# Recognizing a strand surface on Replication factor A protein 3

Exposed protein strands pose a mixed chemical problem. Nonpolar side chains lie beside hydroxyls, amides and backbone groups, and a partner that covers them must compensate for the water it displaces. The site considered here, on Replication factor A protein 3 from Mucorales, consists largely of strands bordered by loops and a helical segment. The binder is an antibody Fv.

Target sequence: MDKPTPRINSSLREKYIGQTVRVIGKLVSLSGDTAVLESTDNGQILVHVNGESRWGTDYIEVIGQVEPDFTLKEFKTTNLGNDFS

Starting design: VH: EVQLVESGGGLVQPGGSLRLSCVASGLDLGTSILSWVRQAPGKGLEWVSAINVFRDKTYYSDSVKGRFTISRDSSMNTLYLQMDSLRVEDTAVYFCARLEVRQGTSPNNVAWFFEYWGQGTLVTVSS VL: QSVVTQPPSVSAAPGQKVTISCSGGSFLNPRYTVSWYQQLPGTAPKLLIYDNSKRPSGIPDRFSGSKSGTSATLDITGLQTGDEADYYCGTLDFSTFATVFGGGTKLTVL

Computed backbone of the complex, before any changes:
């Protein structure tokens, strides 16, 4: 049974621990293996980046797994552009 | 083994200029948020400036905006603070500090804090 | 107007407990977390507490922090003469990466 990957915001992560999700956010910082996104609910999400992804615009969709500590283990990113409102 | 070492402080007259340097080891400046924090003699800590090295975004306190310029040189792993139009009230020890981020205990909390500090460099602005 | 307020001084005898408070405008936003710094005389600040209550490695558990409502506290138990220092709370403004520090609290161990 194929189900679409749910799109969530920062506050919903607690309900999706262990699941693959989509999050849209504004890239706040990218430092080493860690990115911080500001989600649509203004919460911040700490993302453990994978080495193959490109973080090329200010607005990003991240597909990843919600970890027990509420961080997101990134599988894939999609650049959404620098001008997203 | 992160180390931050400030230099470039000294005695300067009002209206003068100084450039502070902060050399980092054990971290890559291209992946850090670095800040200058100062402390006037007998006073508390005052945030001065920060650089988010993602796209070189810079931020300044109102007290220094237009007079100070924060910059970095990733090839030299060095942070700078160019201080122009210095005033007596700029007299302080200037610390370089690295802003860290960790996931908080709830999903809506992300903690930002200074884990690493340099030893400071003294700037004295006096006639 | 994001003034962060701390008492200017506290004192207690060795072995006792002190509580240092920290309150201000940025604490009205529950997403903001509080850090605490110890500054021994003539030294750089040192991180004691982050994320309201977490201790970095090497900080003994007699230092504890909490945040409730519009205020945060640092508790120090089993006071030692080496705890005489200035203590600062701080929180980050997400929009500017400015850190707002409290005015500092001088701890005297009598």
């Amino acid at each position: 049974m194929d189900k679409p990957t749910p799109r969530i915001n920062s506050s919903l992560r607690e309900k999706y621990i262990g699941q693959t999700v989509r999050v849209i956010g504004k890239l706040v910082s990218l430092s080493g293996d860690t990115a911080v996104l500001e989600s649509t609910d203004n919460g911040q999400i700490l993302v453990h980046v994978n080495g193959e992804s490109r973080w090329g615009t200010d607005y990003i969709e991240v597909i990843g797994q919600v970890e027990p500590d509420f961080t997101l283990k990134e599988f894939k990113t999609t650049n959404l552009g620098n001008d997203f409102s | 083994e992160v180390q931050l070492v400030e230099s470039g402080g000294g005695l300067v007259q009002p209206g003068g200029s100084l450039r502070l340097s902060c050399v980092a080891s054990g971290l890559d400046l291209g992946t850090s948020i670095l800040s200058w924090v100062r402390q006037a003699p007998g006073k508390g800590l005052e945030w001065v400036s920060a650089i988010n090295v993602f796209r070189d975004k810079t931020y300044y306190s109102d007290s220094v905006k237009g007079r100070f310029t924060i910059s970095r040189d990733s090839s030299m792993n060095t942070l700078y603070l160019q201080m122009d139009s210095l005033r007596v009230e700029d007299t302080a020890v200037y610390f370089c500090a690295r802003l860290e981020v960790r996931q908080g205990t709830s999903p809506n909390n992300v903690a930002w804090f200074f884990e690493y500090w340099g030893q400071g460099t003294l700037v004295t602005v006096s006639s | 107007q994001s003034v962060v307020t701390q008492p200017p001084s506290v004192s207690a005898a060795p072995g006792q407990k002190v509580t240092i408070s920290c309150s201000g405008g940025s604490f009205l936003n529950p997403r903001y977390t509080v850090s605490w710094y110890q500054q021994l005389p003539g030294t750089a600040p040192k991180l004691l507490i982050y994320d309201n209550s977490k201790r970095p490695s090497g900080i003994p558990d007699r230092f504890s922090g909490s945040k409730s409502g519009t205020s945060a506290t640092l508790d120090i138990t089993g006071l030692q003469t080496g705890d005489e220092a200035d203590y600062y709370c701080g929180t980050l403004d997400f929009s500017t990466f400015a850190t707002v520090f409290g005015g500092g609290t001088k701890l005297t161990v009598l």

All structures and outcomes are computed rather than measured, with each variant judged by how a structure prediction model scores its interface. Numbering is sequential along each chain. Binder residues are marked VH or VL, and unmarked residues belong to the target. Each variant is made from the running best, initially the starting design.

## CDR-H3, CDR-H2 and neighboring loops

The first variant, VH p.Val110Ser in CDR-H3, is predicted to be deleterious. Valine rests against target Gln44, and serine keeps that contact while adding a hydrogen bond to the same residue. The new bond apparently does not repay the loss of nonpolar surface or the cost of desolvating a hydroxyl.

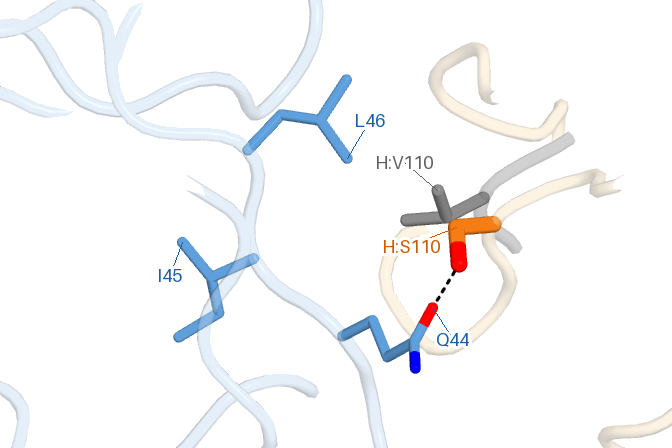
VH p.Val110Ser beside target Gln44, Ile45 and Leu46, with the old side chain gray, the new one orange and target residues blue. These views use one predicted model apiece and draw its polar contacts as dashes; the text counts only contacts that most of the models share.

With VH p.Arg55Gly in CDR-H2, predicted binding is reduced. The salt bridge to target Asp58 disappears, and nearby VH Asn52 loses its hydrogen bond to the Val28 backbone. Some packing is gained elsewhere, but glycine may leave the loop less well positioned.

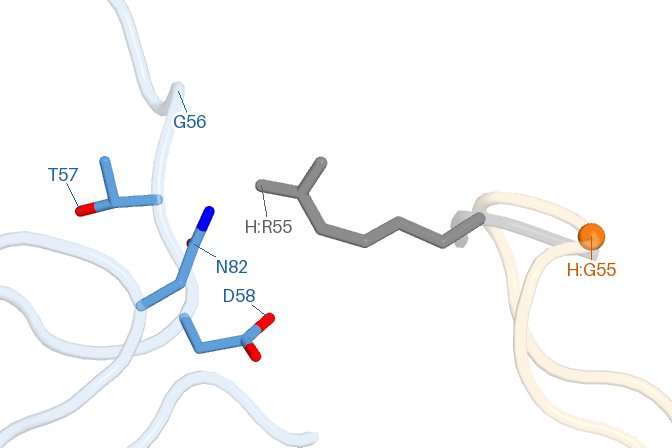
VH p.Arg55Gly near target Gly56, Thr57 and Asp58.

Combining VH p.Asn52Thr, VH p.Asn108His and VL p.Arg31Gln leaves predicted binding essentially unchanged. VH Thr52 gives up the bond to Val28, and VH His108 still touches Ser11 but no longer bonds to Ser10. VL Gln31 preserves the bond to the Asn42 backbone. New CDR-H2 packing against Leu30, Ser31 and Trp55 may offset the losses. The starting design remains the running best.

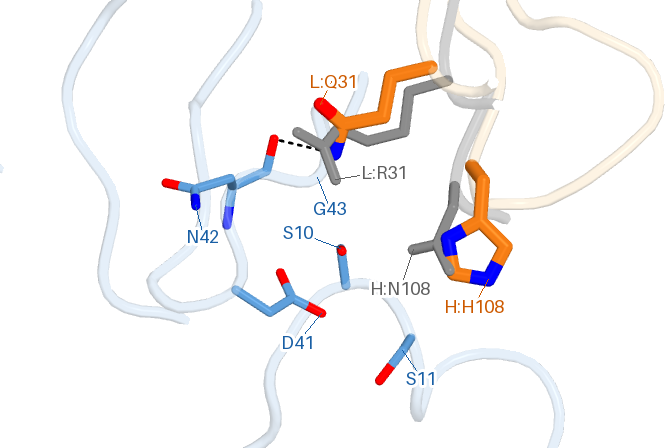
VH p.Asn108His and VL p.Arg31Gln with target Ser10, Ser11 and Asn42.

VH p.Val53Gly, in CDR-H2, is superior by the score and becomes the running best. Neither residue makes a stable contact with the target, so contacts do not explain the gain. Glycine may permit a loop conformation that branched valine hinders.

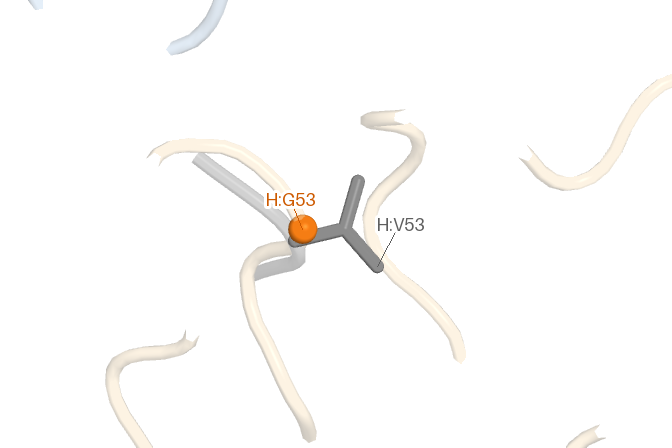
VH p.Val53Gly, with no target residue close enough to be drawn.

The variant carrying VH p.Gly30Asp, VH p.Phe54Ala and VH p.Thr105Ser is inferior by the score. VH position 30 stays out of contact, and VH position 105 still only grazes Phe70. The clearest change is at VH position 54, where the ring covers Leu27 and Leu30 but alanine reaches only Leu30. Lost hydrophobic packing is a plausible cause, though it is not tested separately.

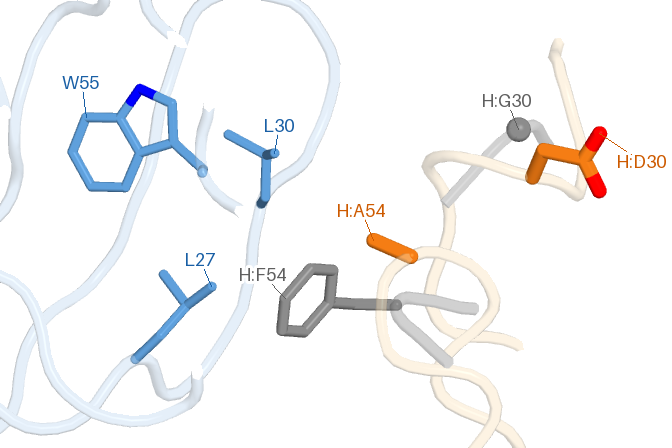
VH p.Phe54Ala and VH p.Gly30Asp with target Leu27, Leu30 and Trp55.

When VH p.Thr31Val, VH p.Arg55Leu and VH p.Val101Ile are made together, predicted binding is greatly reduced. In the running best, VH Thr31 bonds to the Leu30 backbone, VH Arg55 engages Gly56, Thr57 and Asp58, and VH Val101 lies against Val36 and Leu46. The variant cannot be placed reliably on the target, so its contacts are unknown. Lost polar anchors, added bulk in CDR-H3 or both could be responsible.

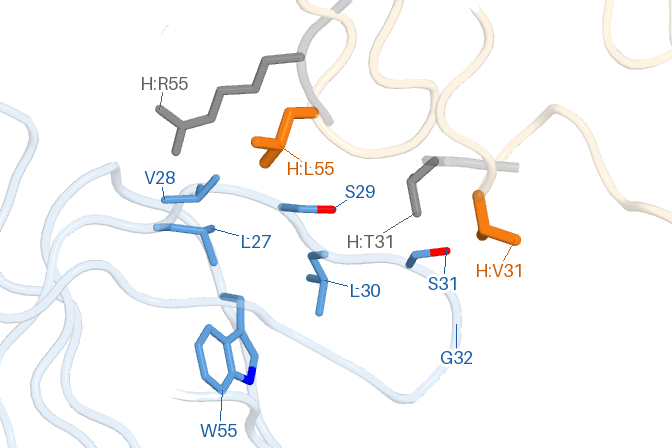
VH p.Arg55Leu and VH p.Thr31Val with target Leu27 through Gly32 and Trp55.

## The VL rim near target Asn42 and Gln44

Together, VH p.Thr105Ser, VH p.Ser106Asn and VL p.Arg31Gly are predicted to be neutral and are not retained. Both VH positions initially just brush Phe70, and VH Asn106 loses even that. VL Gly31 forfeits the bond to the Asn42 backbone, while VH Asn108 gains one to the Ser11 backbone. The lost contacts appear dispensable or readily compensated.

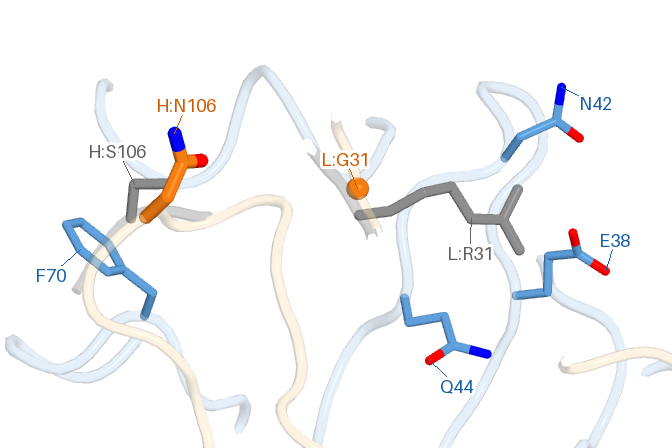
VL p.Arg31Gly and VH p.Ser106Asn with target Glu38, Asn42, Gln44 and Phe70.

VL p.Phe94Arg in CDR-L3 leaves predicted binding about the same, and phenylalanine stays. Arginine lies against Gln44 as the ring does and adds a hydrogen bond to the Asn42 backbone. That bond may be worth little more than the bonds to water it replaces.

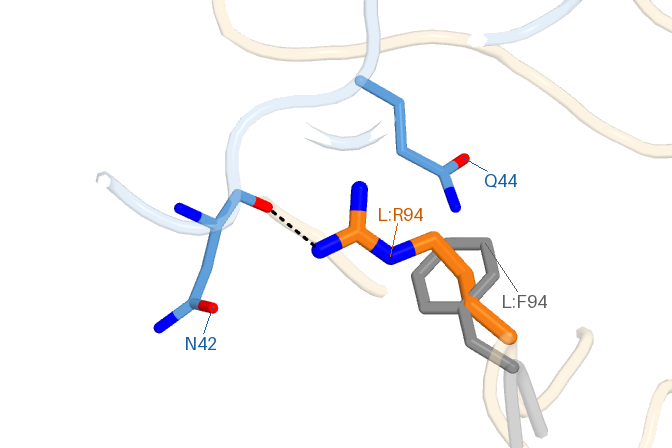
VL p.Phe94Arg beside target Asn42 and Gln44.

## CDR-H1 at target Ser31 and CDR-H3 at the helix

With VH p.Ser32Tyr, VH p.Ile33Asn and VH p.Asn109Leu, predicted binding is improved, and all three enter the running best. VH Tyr32 trades a hydrogen bond to Ser31 for packing over Ser31 and Gly32. Where isoleucine merely skims Ser29, VH Asn33 bonds to it, and also nestles against Ser31 and bonds to it through its own backbone. VH Leu109 makes only slight contact with Gln44.

Backbone-to-backbone bonds also form between VH Thr31 and Gly32 and between VH Gly53 and Leu30. Although some other contacts are lost, this suggests a closer fit along the strand, with no single substitution shown to be responsible.

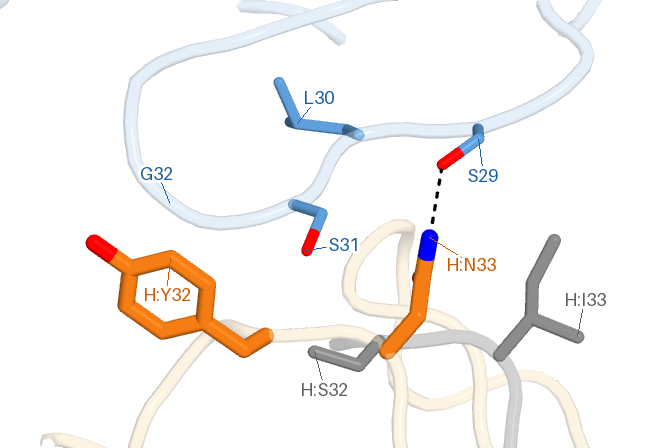
VH p.Ile33Asn and VH p.Ser32Tyr with target Ser29 through Gly32.

The combination of VH p.Tyr32Leu, VH p.Gln103Ser and VH p.Pro107Ile is predicted to be deleterious. VH Leu32 scarcely reaches Ser31, and VH Ser103 replaces packing against Thr71 with glancing contacts. VH Ile107 keeps the contacts with Arg13 and Phe70 and spreads onto Ser11 and Glu14. Wider coverage of the helix apparently does not make up for the losses.

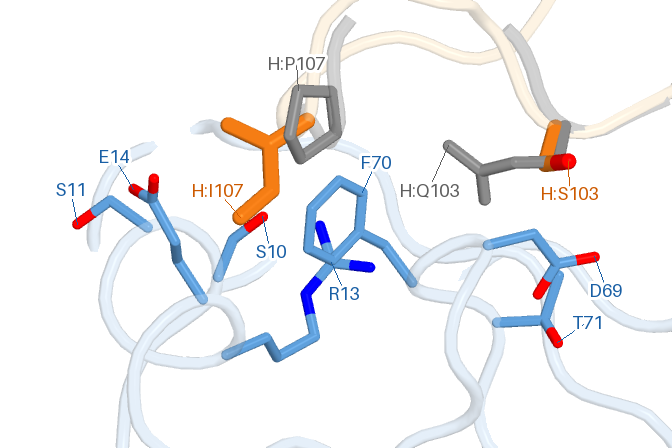
VH p.Pro107Ile and VH p.Gln103Ser with target Ser11, Arg13, Glu14, Phe70 and Thr71.

On its own, VH p.Asn33Asp is predicted to be neutral, so the running best is unaltered. Aspartate reproduces the contacts of asparagine with Ser29 and Ser31. Shape and the ability to accept a hydrogen bond seem to matter more here than charge.

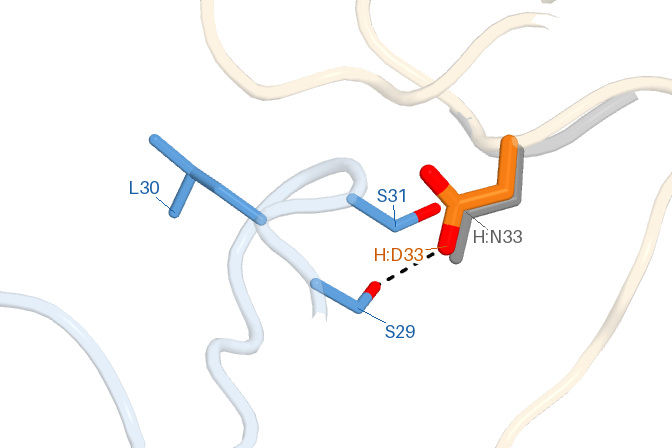
VH p.Asn33Asp beside target Ser29, Leu30 and Ser31.

After VH p.Pro107Arg, predicted binding is effectively unchanged, and proline is kept. Arginine maintains the backbone-mediated bond to Arg13 and the contact with Phe70, and adds a salt bridge to Glu14. Desolvating the charges and giving up the rigidity of proline may cancel that attraction.

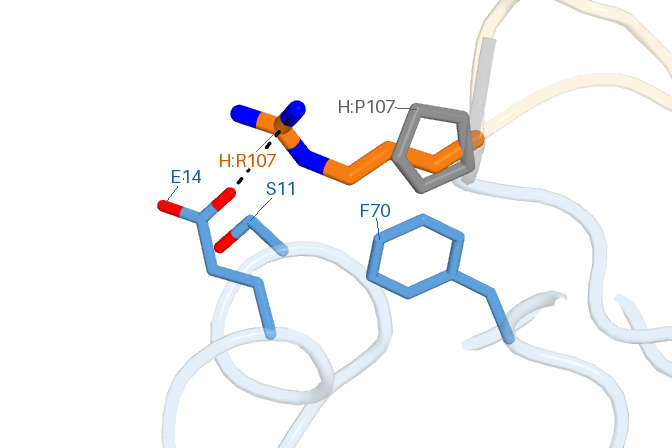
VH p.Pro107Arg with target Ser11, Glu14 and Phe70.

VH p.Tyr32Gln is markedly inferior by the score. Glutamine bonds to Ser31 but no longer covers Ser31 and Gly32. Neighboring VH Asn33 loses its hold on Ser31, and VH Asn52 its bond to the Leu30 backbone. This single substitution shows the importance of tyrosine in this background. Its flat ring probably suits a surface made of small residues and helps seat the adjacent loops.

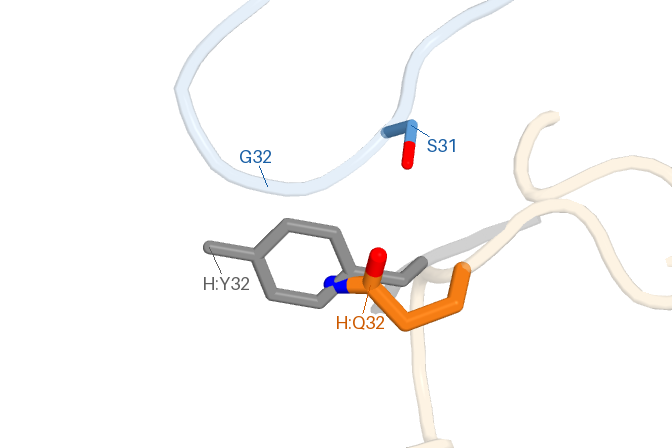
VH p.Tyr32Gln beside target Ser31 and Gly32.

A variant joining VH p.Asn33Tyr, VL p.Phe94His and VL p.Phe97Leu is predicted to be strongly deleterious. VH Tyr33 retains its backbone bond to Ser31 but loses the packing there and the bond to Ser29. VL His94 hardly meets Gln44, and VL Leu97 contacts Val28 in place of Ser29. Tyrosine may be too large for this position, although the VL substitutions could share the cost.

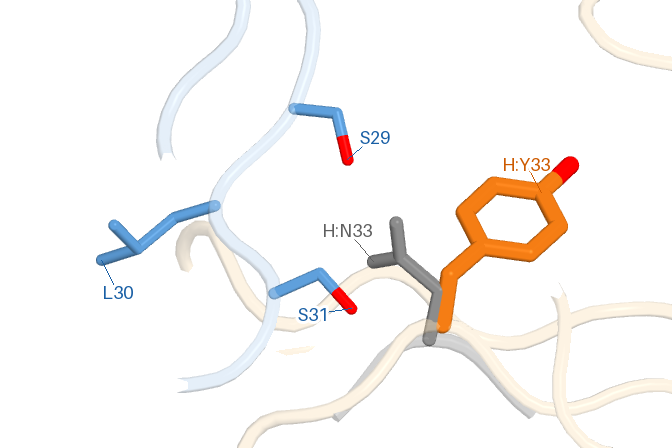
VH p.Asn33Tyr with target Ser29, Leu30 and Ser31.

With VH p.Tyr32Ser, VH p.Asn33Ile and VH p.Val101Ile, predicted binding is sharply reduced. The two CDR-H1 positions revert to their starting residues: serine bonds to Ser31, and isoleucine only grazes Ser29. The backbone pairings of VH Thr31 with Gly32 and VH Gly53 with Leu30 vanish, suggesting that the fit along the strand is undone. VH position 101 shifts from Thr34 and Val36 to Val36 and Leu46, and may also contribute.

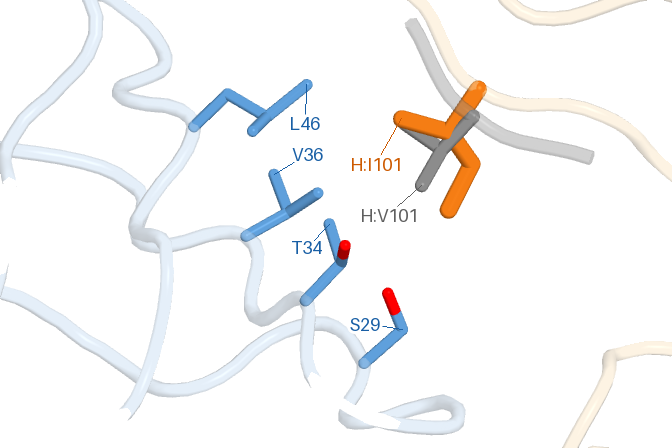
VH p.Val101Ile with target Ser29, Thr34, Val36 and Leu46.

## The target surface from Val28 to Asp33

VH p.Thr31Arg, VH p.Asn33Asp and VH p.Trp112Phe are jointly predicted to be beneficial and are carried forward. VH Arg31 keeps the backbone pairing with Gly32, adds a side-chain bond to that backbone and forms a salt bridge with target Asp33. VH Asp33 preserves the serine contacts, while VH Phe112 stays against Ser29 and Val36 but releases Val28. Since the aspartate substitution alone is neutral, the gain probably involves the arginine, the smaller ring or both.

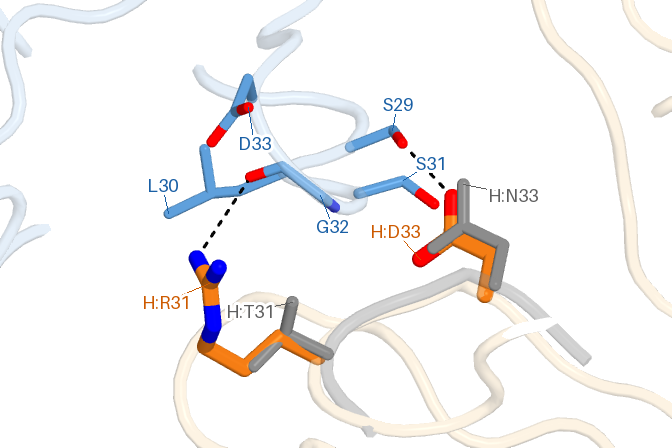
VH p.Asn33Asp and VH p.Thr31Arg with target Ser29 through Asp33.

Made in this background, VL p.Phe94Arg reduces predicted binding and is not kept. The phenylalanine now touches Val28 as well as Gln44, whereas arginine packs against and bonds to Gln44 alone. VH Arg55 gains a salt bridge to Asp58, but VH Asp33 loses its contacts with Ser31 and VH Asn52 its bond to Leu30. The earlier neutral result may not transfer because the VL ring matters more once VH position 112 no longer covers Val28.

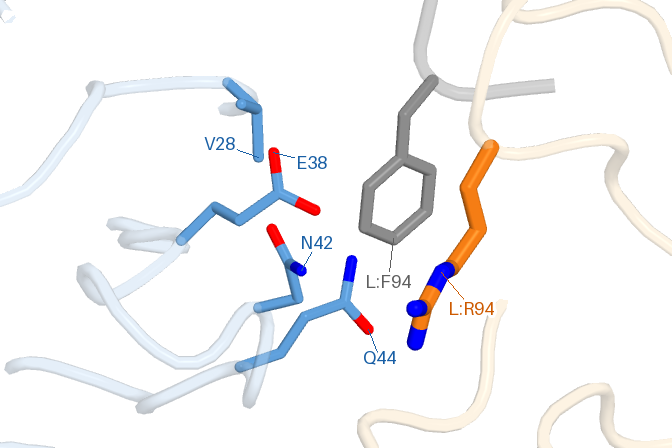
VL p.Phe94Arg with target Val28, Glu38, Asn42 and Gln44.

## The whole interface

The best design overall carries VH p.Thr31Arg, p.Ser32Tyr, p.Ile33Asp, p.Val53Gly, p.Asn109Leu and p.Trp112Phe, with VL unaltered. It is far superior to the starting design by the score, and its interface is predicted with confidence.

Final design: VH: EVQLVESGGGLVQPGGSLRLSCVASGLDLGRYDLSWVRQAPGKGLEWVSAINGFRDKTYYSDSVKGRFTISRDSSMNTLYLQMDSLRVEDTAVYFCARLEVRQGTSPNLVAFFFEYWGQGTLVTVSS VL: QSVVTQPPSVSAAPGQKVTISCSGGSFLNPRYTVSWYQQLPGTAPKLLIYDNSKRPSGIPDRFSGSKSGTSATLDITGLQTGDEADYYCGTLDFSTFATVFGGGTKLTVL

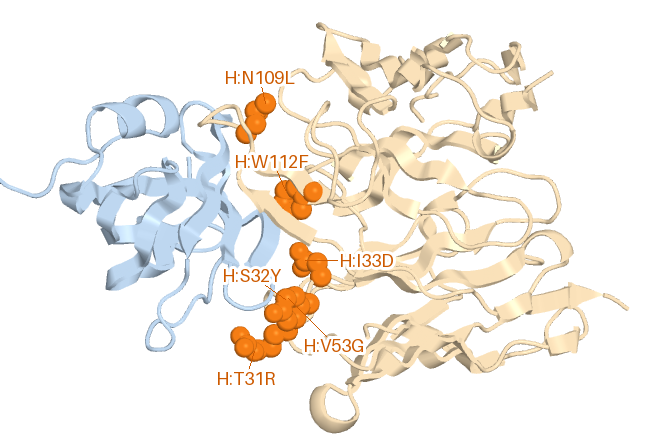
The whole final complex, with the target pale blue, the binder pale orange and side chains that differ from the start as orange spheres.

The predictions favor a binder that fits closely along target Val28 to Asp33, pairing backbone with backbone. In CDR-H1, they favor tyrosine at VH position 32 and a short hydrogen-bond acceptor, asparagine or aspartate, at VH position 33. Arginine at VH position 31 complements target Asp33, though its benefit is seen only alongside other substitutions. In CDR-H2, the preferred residues are VH Gly53, VH Arg55 and probably an aromatic ring at VH position 54, against Leu27 and Leu30. Nonpolar side chains at VH positions 110 and 112 and VL positions 94 and 97 cover the surface around Val28, Val36 and Gln44.

The predictions disfavor replacing VH Tyr32 with a nonaromatic residue, removing VH Arg55 or exchanging VH Val110 for a small polar one. Bulky residues at VH position 33 and isoleucine at VH position 101 are suspect, but only from combined variants. VH position 107 and VL position 31 appear more tolerant. Extra polar contacts with Glu14, Asn42 or Gln44 bring no predicted gain in single substitutions, so they are a poor reason to give up existing packing.